Side-chain swaps in a minibinder against a Dactylosporangium DUF1508 protein

The starting design is a helical minibinder of 69 residues that lays its first and third helices against strands and loops of its target, a DUF1508 domain-containing protein from Dactylosporangium.

Target sequence: MPQVRIQVLCGPAAVHPHRMGRSAPAGAGDWYAWRLIGANNHELGRSARSFGSYRQALDAFAELRAGADRLVRRPVHDRSTGRWGWRLELGGVAVAASGRWYQRDQDSLLSAAKFVELTAGAEPAESVVALQSRR

Starting binder sequence: QITEEEAAKLFEDFYEELKKAYDNGKKVDEAAEKFIKKAQKKYPGVPNLKEKLDFLKESFKMEAAAAEQ

Predicted structure:
């Protein structure tokens, strides 16, 4: 059975998944982000920002895991669909977010709790998933 | 297959399509779905192309919704 794992994605500097927030990586070059993938291959959550390297993405996840007791959950309402998502903050900074939406806020919040629980046993995946053909 | 230049342009065009839909009050999911279908037809040999574009779309939606709060 596959286990819970951290998958790192990367792409070119011109395409940042967090271009609307203040989490965009500084400088030029490729960006990196992580997702937590459950044993059933579904995404449990993702980083709320991008990073400048594979190492930085993994280090950010490790800091999140180490600070699990201090995470603050923020519900997010998508008014265009009426559905709910979540973000998690550490020290007032968003560090994780849901990658999908839920019909009820309660389901979204339970999803965030499961995400936090499952960070403890997550192992890095063997490869980086590039968003483009690359070096 | 897809070159680095083609991939960068494809993903930049995708972002611009999402932003256009969002700025015009149209449904981002619908704009994304149409774009992804065209992209899959144009580049049928690119693995996980839909997953990669969906990752960007969901990140866009989450940041947009959070910013409105």
């Amino acid at each position: 059975m596959p286990q819970v794992r951290i998958q790192v994605l990367c792409g070119p500097a011109a395409v940042h998944p967090h271009r609307m927030g203040r989490s965009a990586p500084a400088g030029a070059g490729d960006w990196y982000a992580w997702r937590l993938i459950g044993a059933n291959n579904h995404e449990l959550g993702r980083s709320a920002r991008s990073f400048g390297s594979y190492r930085q993405a993994l280090d950010a996840f490790a800091e999140l895991r180490a600070g699990a007791d201090r995470l603050v959950r923020r519900p997010v309402h998508d008014r265009s669909t009426g559905r709910w998502g979540w973000r998690l903050e550490l020290g007032g900074v968003a560090v994780a977010a849901s990658g999908r939406w839920y019909q009820r806020d309660q389901d979204s919040l339970l999803s965030a709790a499961k995400f936090v629980e499952l960070t403890a046993g997550a192992e890095p995946a063997e490869s980086v998933v590039a968003l483009q053909s690359r070096r | 297959q897809i070159t680095e230049e083609e991939a960068a342009k494809l993903f930049e065009d995708f972002y611009e399509e999402l932003k256009k839909a969002y700025d015009n009050g149209k449904k981002v999911d619908e704009a994304a779905e149409k774009f992804i279908k065209k992209a899959q037809k144009k580049y049928p040999g690119v693995p996980n192309l839909k997953e990669k574009l969906d990752f960007l779309k969901e990140s866009f939606k989450m940041e947009a919704a959070a910013a409105e709060q």

On the binder's third helix, F55 sits among target L9, P17, W31, R35 and R46, while M62 lies against target V76, G85, R87 and W101. On the first helix, F11 meets target V15 and L131. All structures and effects described here are computed predictions, and none has been confirmed by experiment.

Each mutant is compared with the parent sequence, the best design up to that point, and its swaps carry forward only if it ranks better. Residues belong to the binder unless marked as the target's.

What does A7T do in the first helix? The mutant ranks about the same as the parent sequence. Alanine touches target Q132, and the larger threonine keeps that contact while also reaching target P12. There appears to be room for a branched side chain, but filling it brings no advantage.

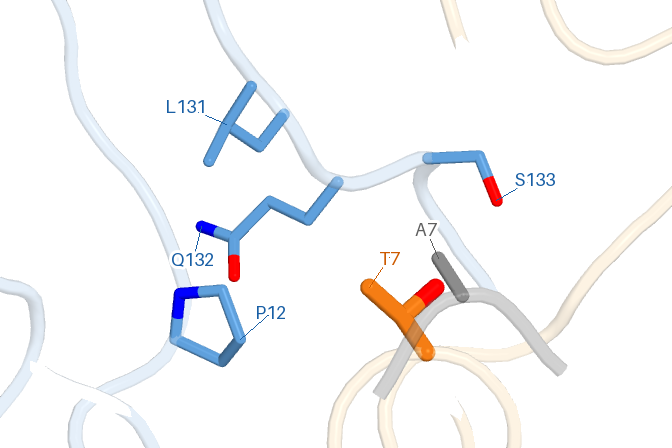
A7T is shown near target P12, L131, Q132 and S133, with the old side chain gray, the new one orange and target residues blue. Throughout, dashed lines are the polar contacts of just the one model drawn; only those that persist from model to model count as bonds in the text.

How does the larger ring of F11W fare in the same helix? The prediction hardly moves. Tryptophan retains the contacts of phenylalanine with target V15 and L131 and adds target P12 and W31, while binder L56 loses touch with target V15. A wider reach alone does not make a better design.

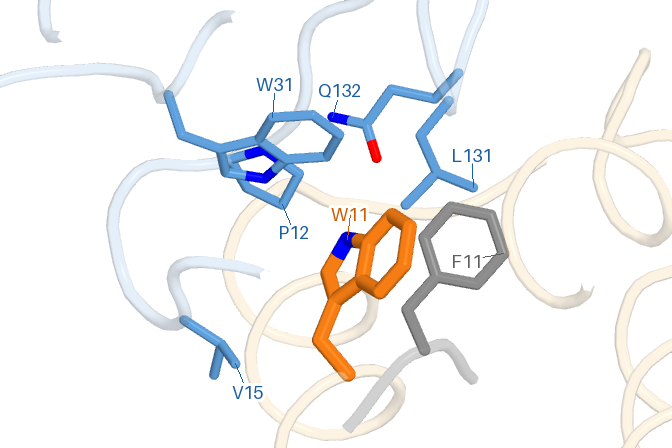
F11W is shown with target P12, V15, W31, L131 and Q132.

What follows when K61I removes a charge from the third helix? The ranking is essentially unchanged. Lysine forms a salt bridge with target D78 and leans on target W101, whereas isoleucine keeps only the contact with the ring. The salt bridge seems dispensable, although new contacts elsewhere, including binder A65 against target D78, may compensate.

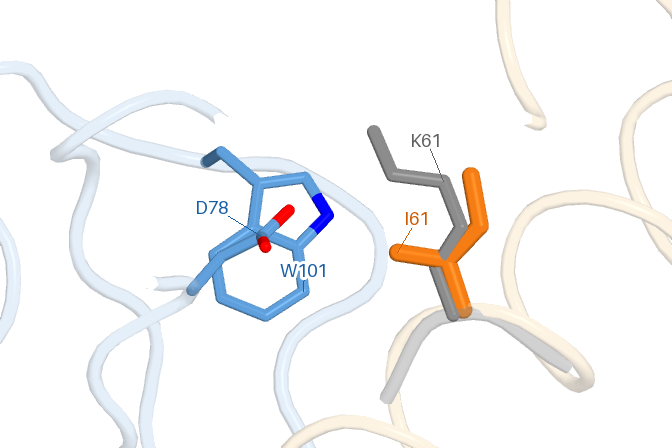
K61I is shown with target D78 and W101.

How does F11L, an aliphatic side chain in place of the ring, compare? It ranks better and becomes the parent sequence. Leucine still meets target V15 and L131 and adds target P12. Binder A8 also reaches that proline, and L56 trades target V15 for target W31. Since tryptophan touches the proline without benefit, the gain may come from how the surrounding residues settle.

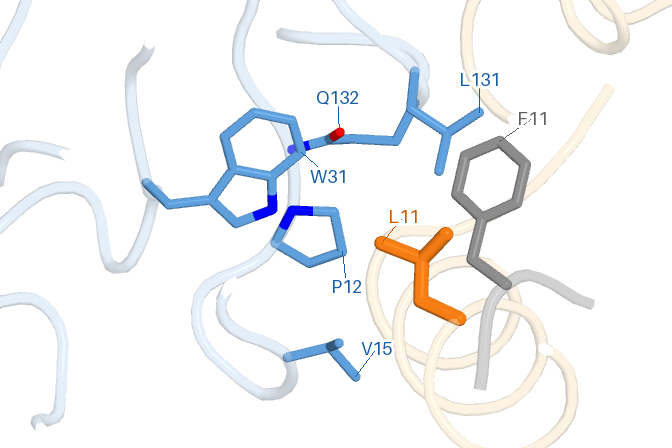
F11L is shown with target P12, V15, W31, L131 and Q132.

What happens when F55E puts an acid in the third helix? The modelled interface deteriorates sharply. Phenylalanine nestles against target L9, A33, R35 and R46, with a backbone hydrogen bond to the last of these. Glutamate replaces all this with a salt bridge to target R35, and the binder shifts, drawing A7 and A8 away from target P12. A charge pair apparently cannot stand in for a ring covering nonpolar side chains and arginine stems.

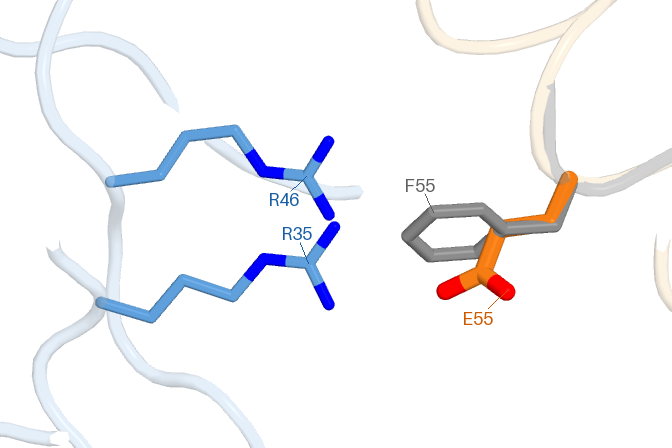
F55E is shown with target R35 and R46, with the old binder laid onto the new pose.

Is L11I+E58D, a conservative swap in each contacting helix, expected to help or hurt? It is expected to hurt. Isoleucine touches target P12, V15 and L131 just as leucine does. At position 58, the shorter acid exchanges a hydrogen bond to target W101 for a salt bridge with target R46. Either that exchange or the different branching of isoleucine could be responsible, and the pair does not separate them.

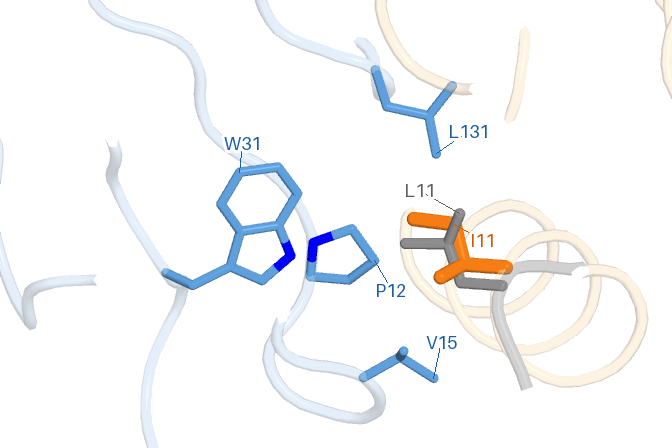
L11I is shown with target P12, V15, W31 and L131.

Where does E4D+E63A rank, with side chains shortened in the first and third helices? It comes out behind in the prediction. Position 4 withdraws from the like charge of target D30 but only grazes target Q132 and S133. E63 rests against target H18, whereas alanine scarcely reaches target H18 or M20. Loosening the histidine contact is a plausible cost, though this pair alone cannot establish it.

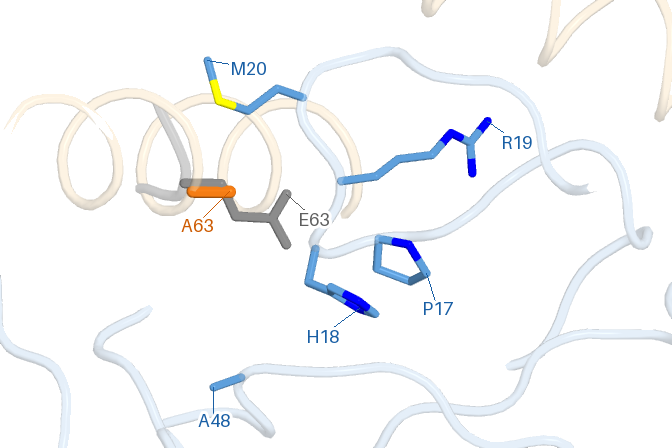
E63A is shown with target P17, H18, R19, M20 and A48.

What does E4D do alone? It ranks level with the parent sequence. Aspartate again escapes target D30 while giving up most of the contact with target Q132. Because this is neutral, E63A is the likely source of the preceding loss, suggesting that position 63 needs enough length or polarity to engage the target loop.

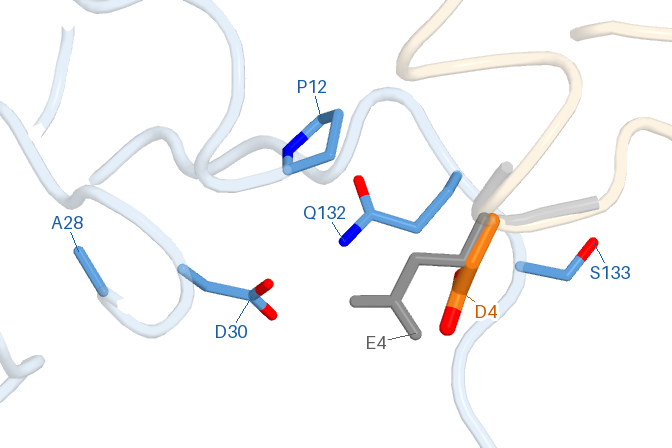
E4D is shown with target P12, A28, D30, Q132 and S133.

How does A66E, near the end of the third helix, affect the design? The mutant ranks worse. Alanine fits against target V76 and R87, while glutamate forms a salt bridge with the arginine and leaves the valine. Binder M62 also loses target G85, and Q69 loses its hydrogen bond to the backbone of target P75. The new charge pair seems to come at the expense of the surrounding fit.

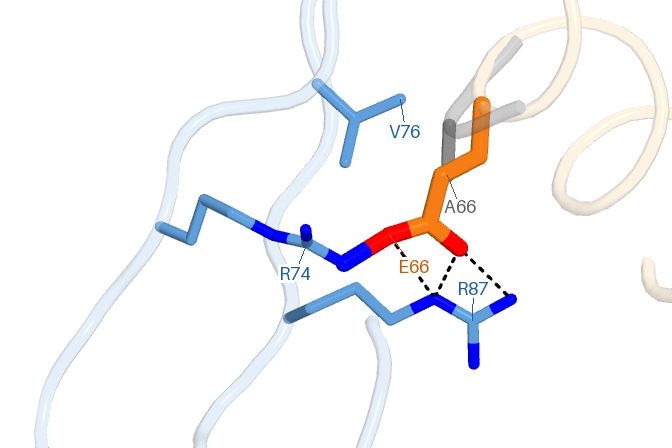
A66E is shown with target R74, V76 and R87.

What comes of L11E+E63D, which adds one acid and shortens another? The modelled interface improves, and both swaps enter the parent sequence. Glutamate at position 11 loses target P12 but still lies against target V15 and L131, presumably through its methylene groups. D63 keeps the contact with target H18 and adds a hydrogen bond to it. Binder V46 and N48 also reach target L131 and V129, respectively. Neither swap can be credited separately.

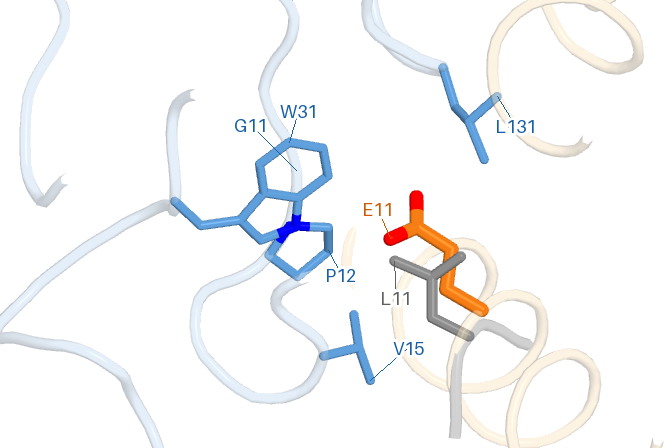
L11E is shown with target G11, P12, V15, W31 and L131.

Does E11I+K52N alter the ranking? Not appreciably. Isoleucine regains target P12 alongside target V15 and L131. Early in the third helix, asparagine preserves the hydrogen bond that lysine makes to the backbone of target C10 and adds one to that of target V129, but no longer rests on target A130. The swaps could each be neutral or could offset one another.

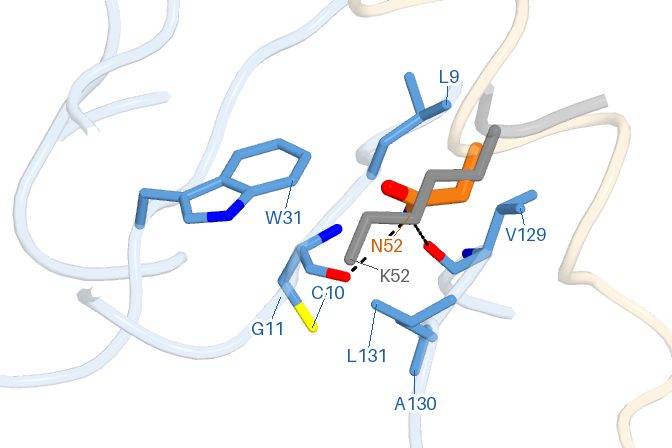
K52N is shown with target L9, C10, G11, W31, V129, A130 and L131.

What is the effect of a compact nonpolar residue at that position, K52V? This mutant comes out ahead in the prediction and is carried forward. Valine gives up the hydrogen bond to target C10 and the contact with target W31, retaining target A130 and L131. Binder E11 now touches target P12 and hydrogen bonds to target W31. One reading is that valine suits the nonpolar patch while leaving the tryptophan accessible to E11.

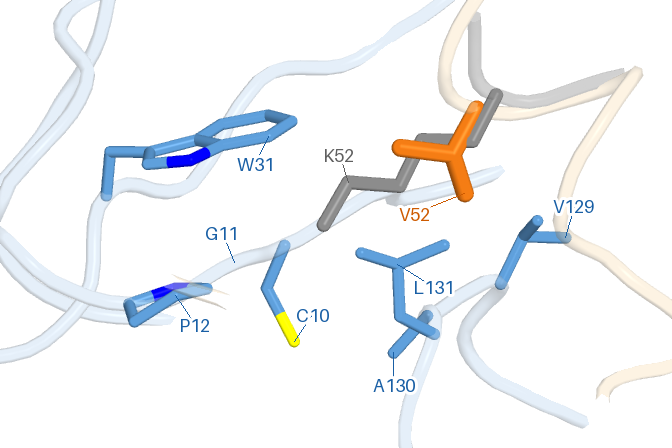
K52V is shown with target C10, G11, P12, W31, V129, A130 and L131.

How does the added bulk of A66I fare? It makes little difference to the ranking. Isoleucine touches target V76 and R87 as alanine does, although M62 again loses target G85. Size alone therefore seems an unlikely explanation for the setback with glutamate, and nonpolar character beside the target valine may matter more.

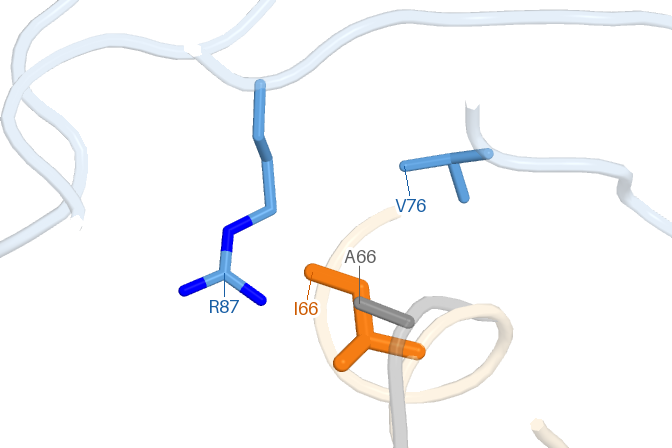
A66I is shown with target V76 and R87.

What happens when E4S+K61I removes a charge from each contacting helix? The modelled interface holds steady. Serine replaces an acid close to target D30 and hydrogen bonds to target Q132, while isoleucine takes over the contact of lysine with target W101. Relieving a like-charge pairing looks attractive, yet it brings no evident benefit in this combination.

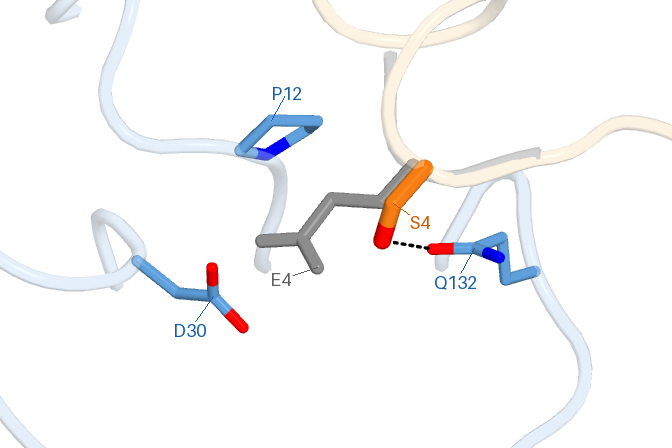
E4S is shown with target P12, D30 and Q132.

Where do the larger side chains of A8I+F60Y leave the design? It stays about even with the parent sequence. In the first helix, isoleucine extends the contact with target P12 to target A14, and in the third, tyrosine lies against target M20 as phenylalanine does. Meanwhile E11 slips away from target V15 and L131, so gains and losses may balance.

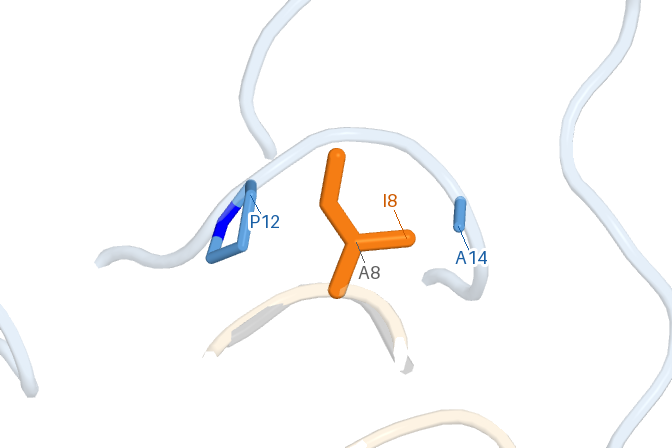
A8I is shown with target P12 and A14.

What does removing a hydroxyl from the first helix with Y15F do? The mutant ranks much the same. Tyrosine lies along target R19, M20 and G21 and hydrogen bonds to the glycine backbone, whereas phenylalanine only brushes target M20. The contacts do not explain why so much can be lost at so little cost.

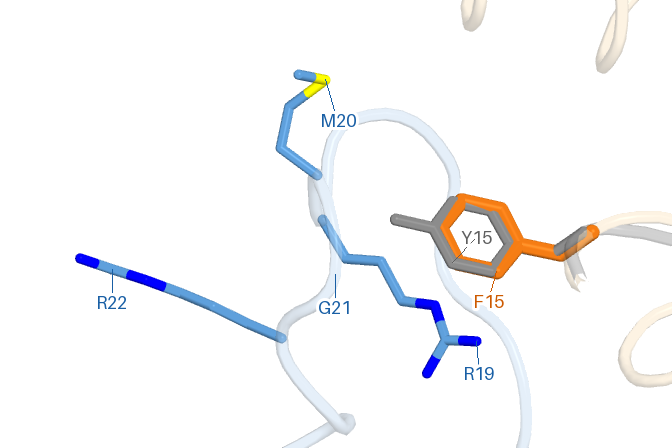
Y15F is shown with target R19, M20, G21 and R22.

How does D63E, restoring the original acid, compare? Neither version comes out clearly ahead. Aspartate hydrogen bonds to target H18, while glutamate here rests against target M20. Either acid seems able to serve this loop. That hints at a role for L11E in the earlier paired gain, although position 52 has changed since then.

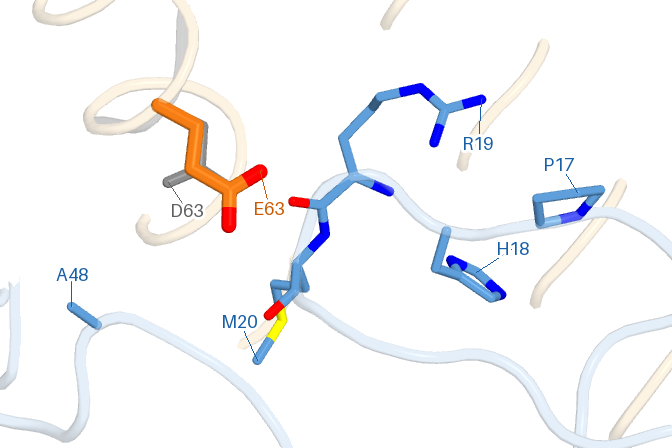
D63E is shown with target P17, H18, R19, M20 and A48.

Does the hydrophobic swap E4L shift the prediction? It is expected neither to help nor to hurt. Leucine removes the charge near target D30 and settles against target P12 and Q132, while binder E12 loses its salt bridge with target R19. Together with the aspartate and serine variants, this suggests that position 4 is permissive.

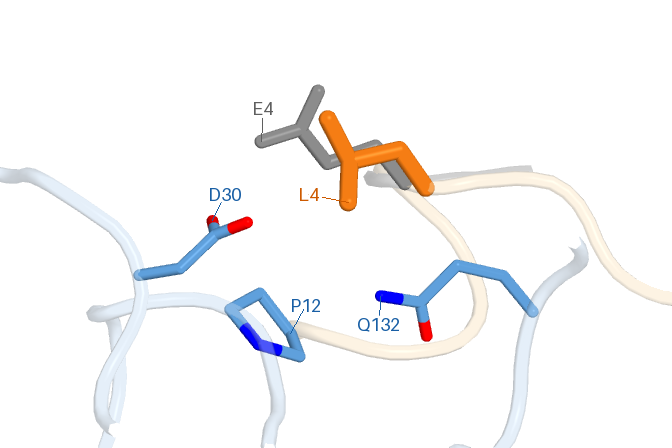
E4L is shown with target P12, D30 and Q132.

What results from S59D in the middle of the third helix? The ranking stays roughly where it is. Serine touches target P17 and hydrogen bonds to target R46, while aspartate forms a salt bridge with that arginine and leaves the proline. Binder E11 also loses target V15 and L131 but gains a contact with target W31. Any benefit from the charge pair may be absorbed by these rearrangements.

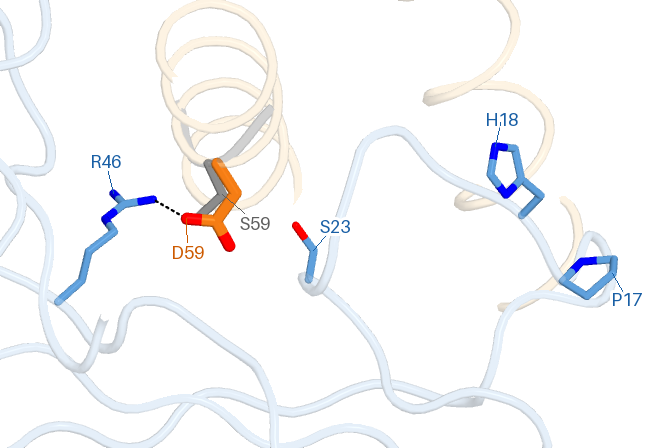
S59D is shown with target P17, H18, S23 and R46.

The best design overall is the K52V mutant, which carries F11E+K52V+E63D relative to the start. It ranks far better than the starting design, and its interface is predicted with confidence.

Final binder sequence: QITEEEAAKLEEDFYEELKKAYDNGKKVDEAAEKFIKKAQKKYPGVPNLKEVLDFLKESFKMDAAAAEQ

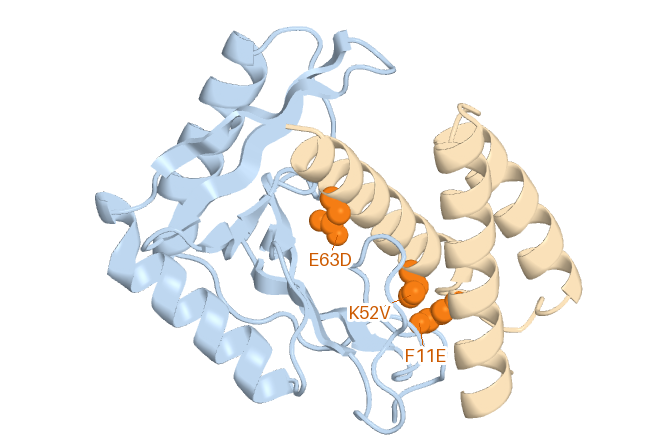
The whole final complex is shown with the target pale blue, the binder pale orange and the side chains that differ from the start as orange spheres.

Against this target, the predictions favor a third helix anchored by F55, whose ring lies among target L9, W31, A33, R35 and R46. M62 covers a second patch at target V76, G85, R87 and W101, though no swap tests it. Around them, the favored choices are valine over lysine at position 52, beside target A130 and L131, either acid at position 63, near target H18 and M20, and a nonpolar residue at position 66. In the first helix, leucine at position 11 does better than an aromatic ring. Glutamate, introduced together with D63, also suits that site, lying against target P12, V15 and L131 and hydrogen bonding to target W31 in the final design.

Positions 4, 7, 8, 15, 59, 60 and 61 tolerate the swaps tried without gaining from them. The predictions disfavor glutamate at position 55 or 66, the L11I+E58D pair and, most likely, alanine at position 63. The target's arginines invite salt bridges, but the acids placed at positions 55, 58, 59 and 66 all form one without yielding a better mutant, so the predictions favor preserving close nonpolar fit over adding charge pairs.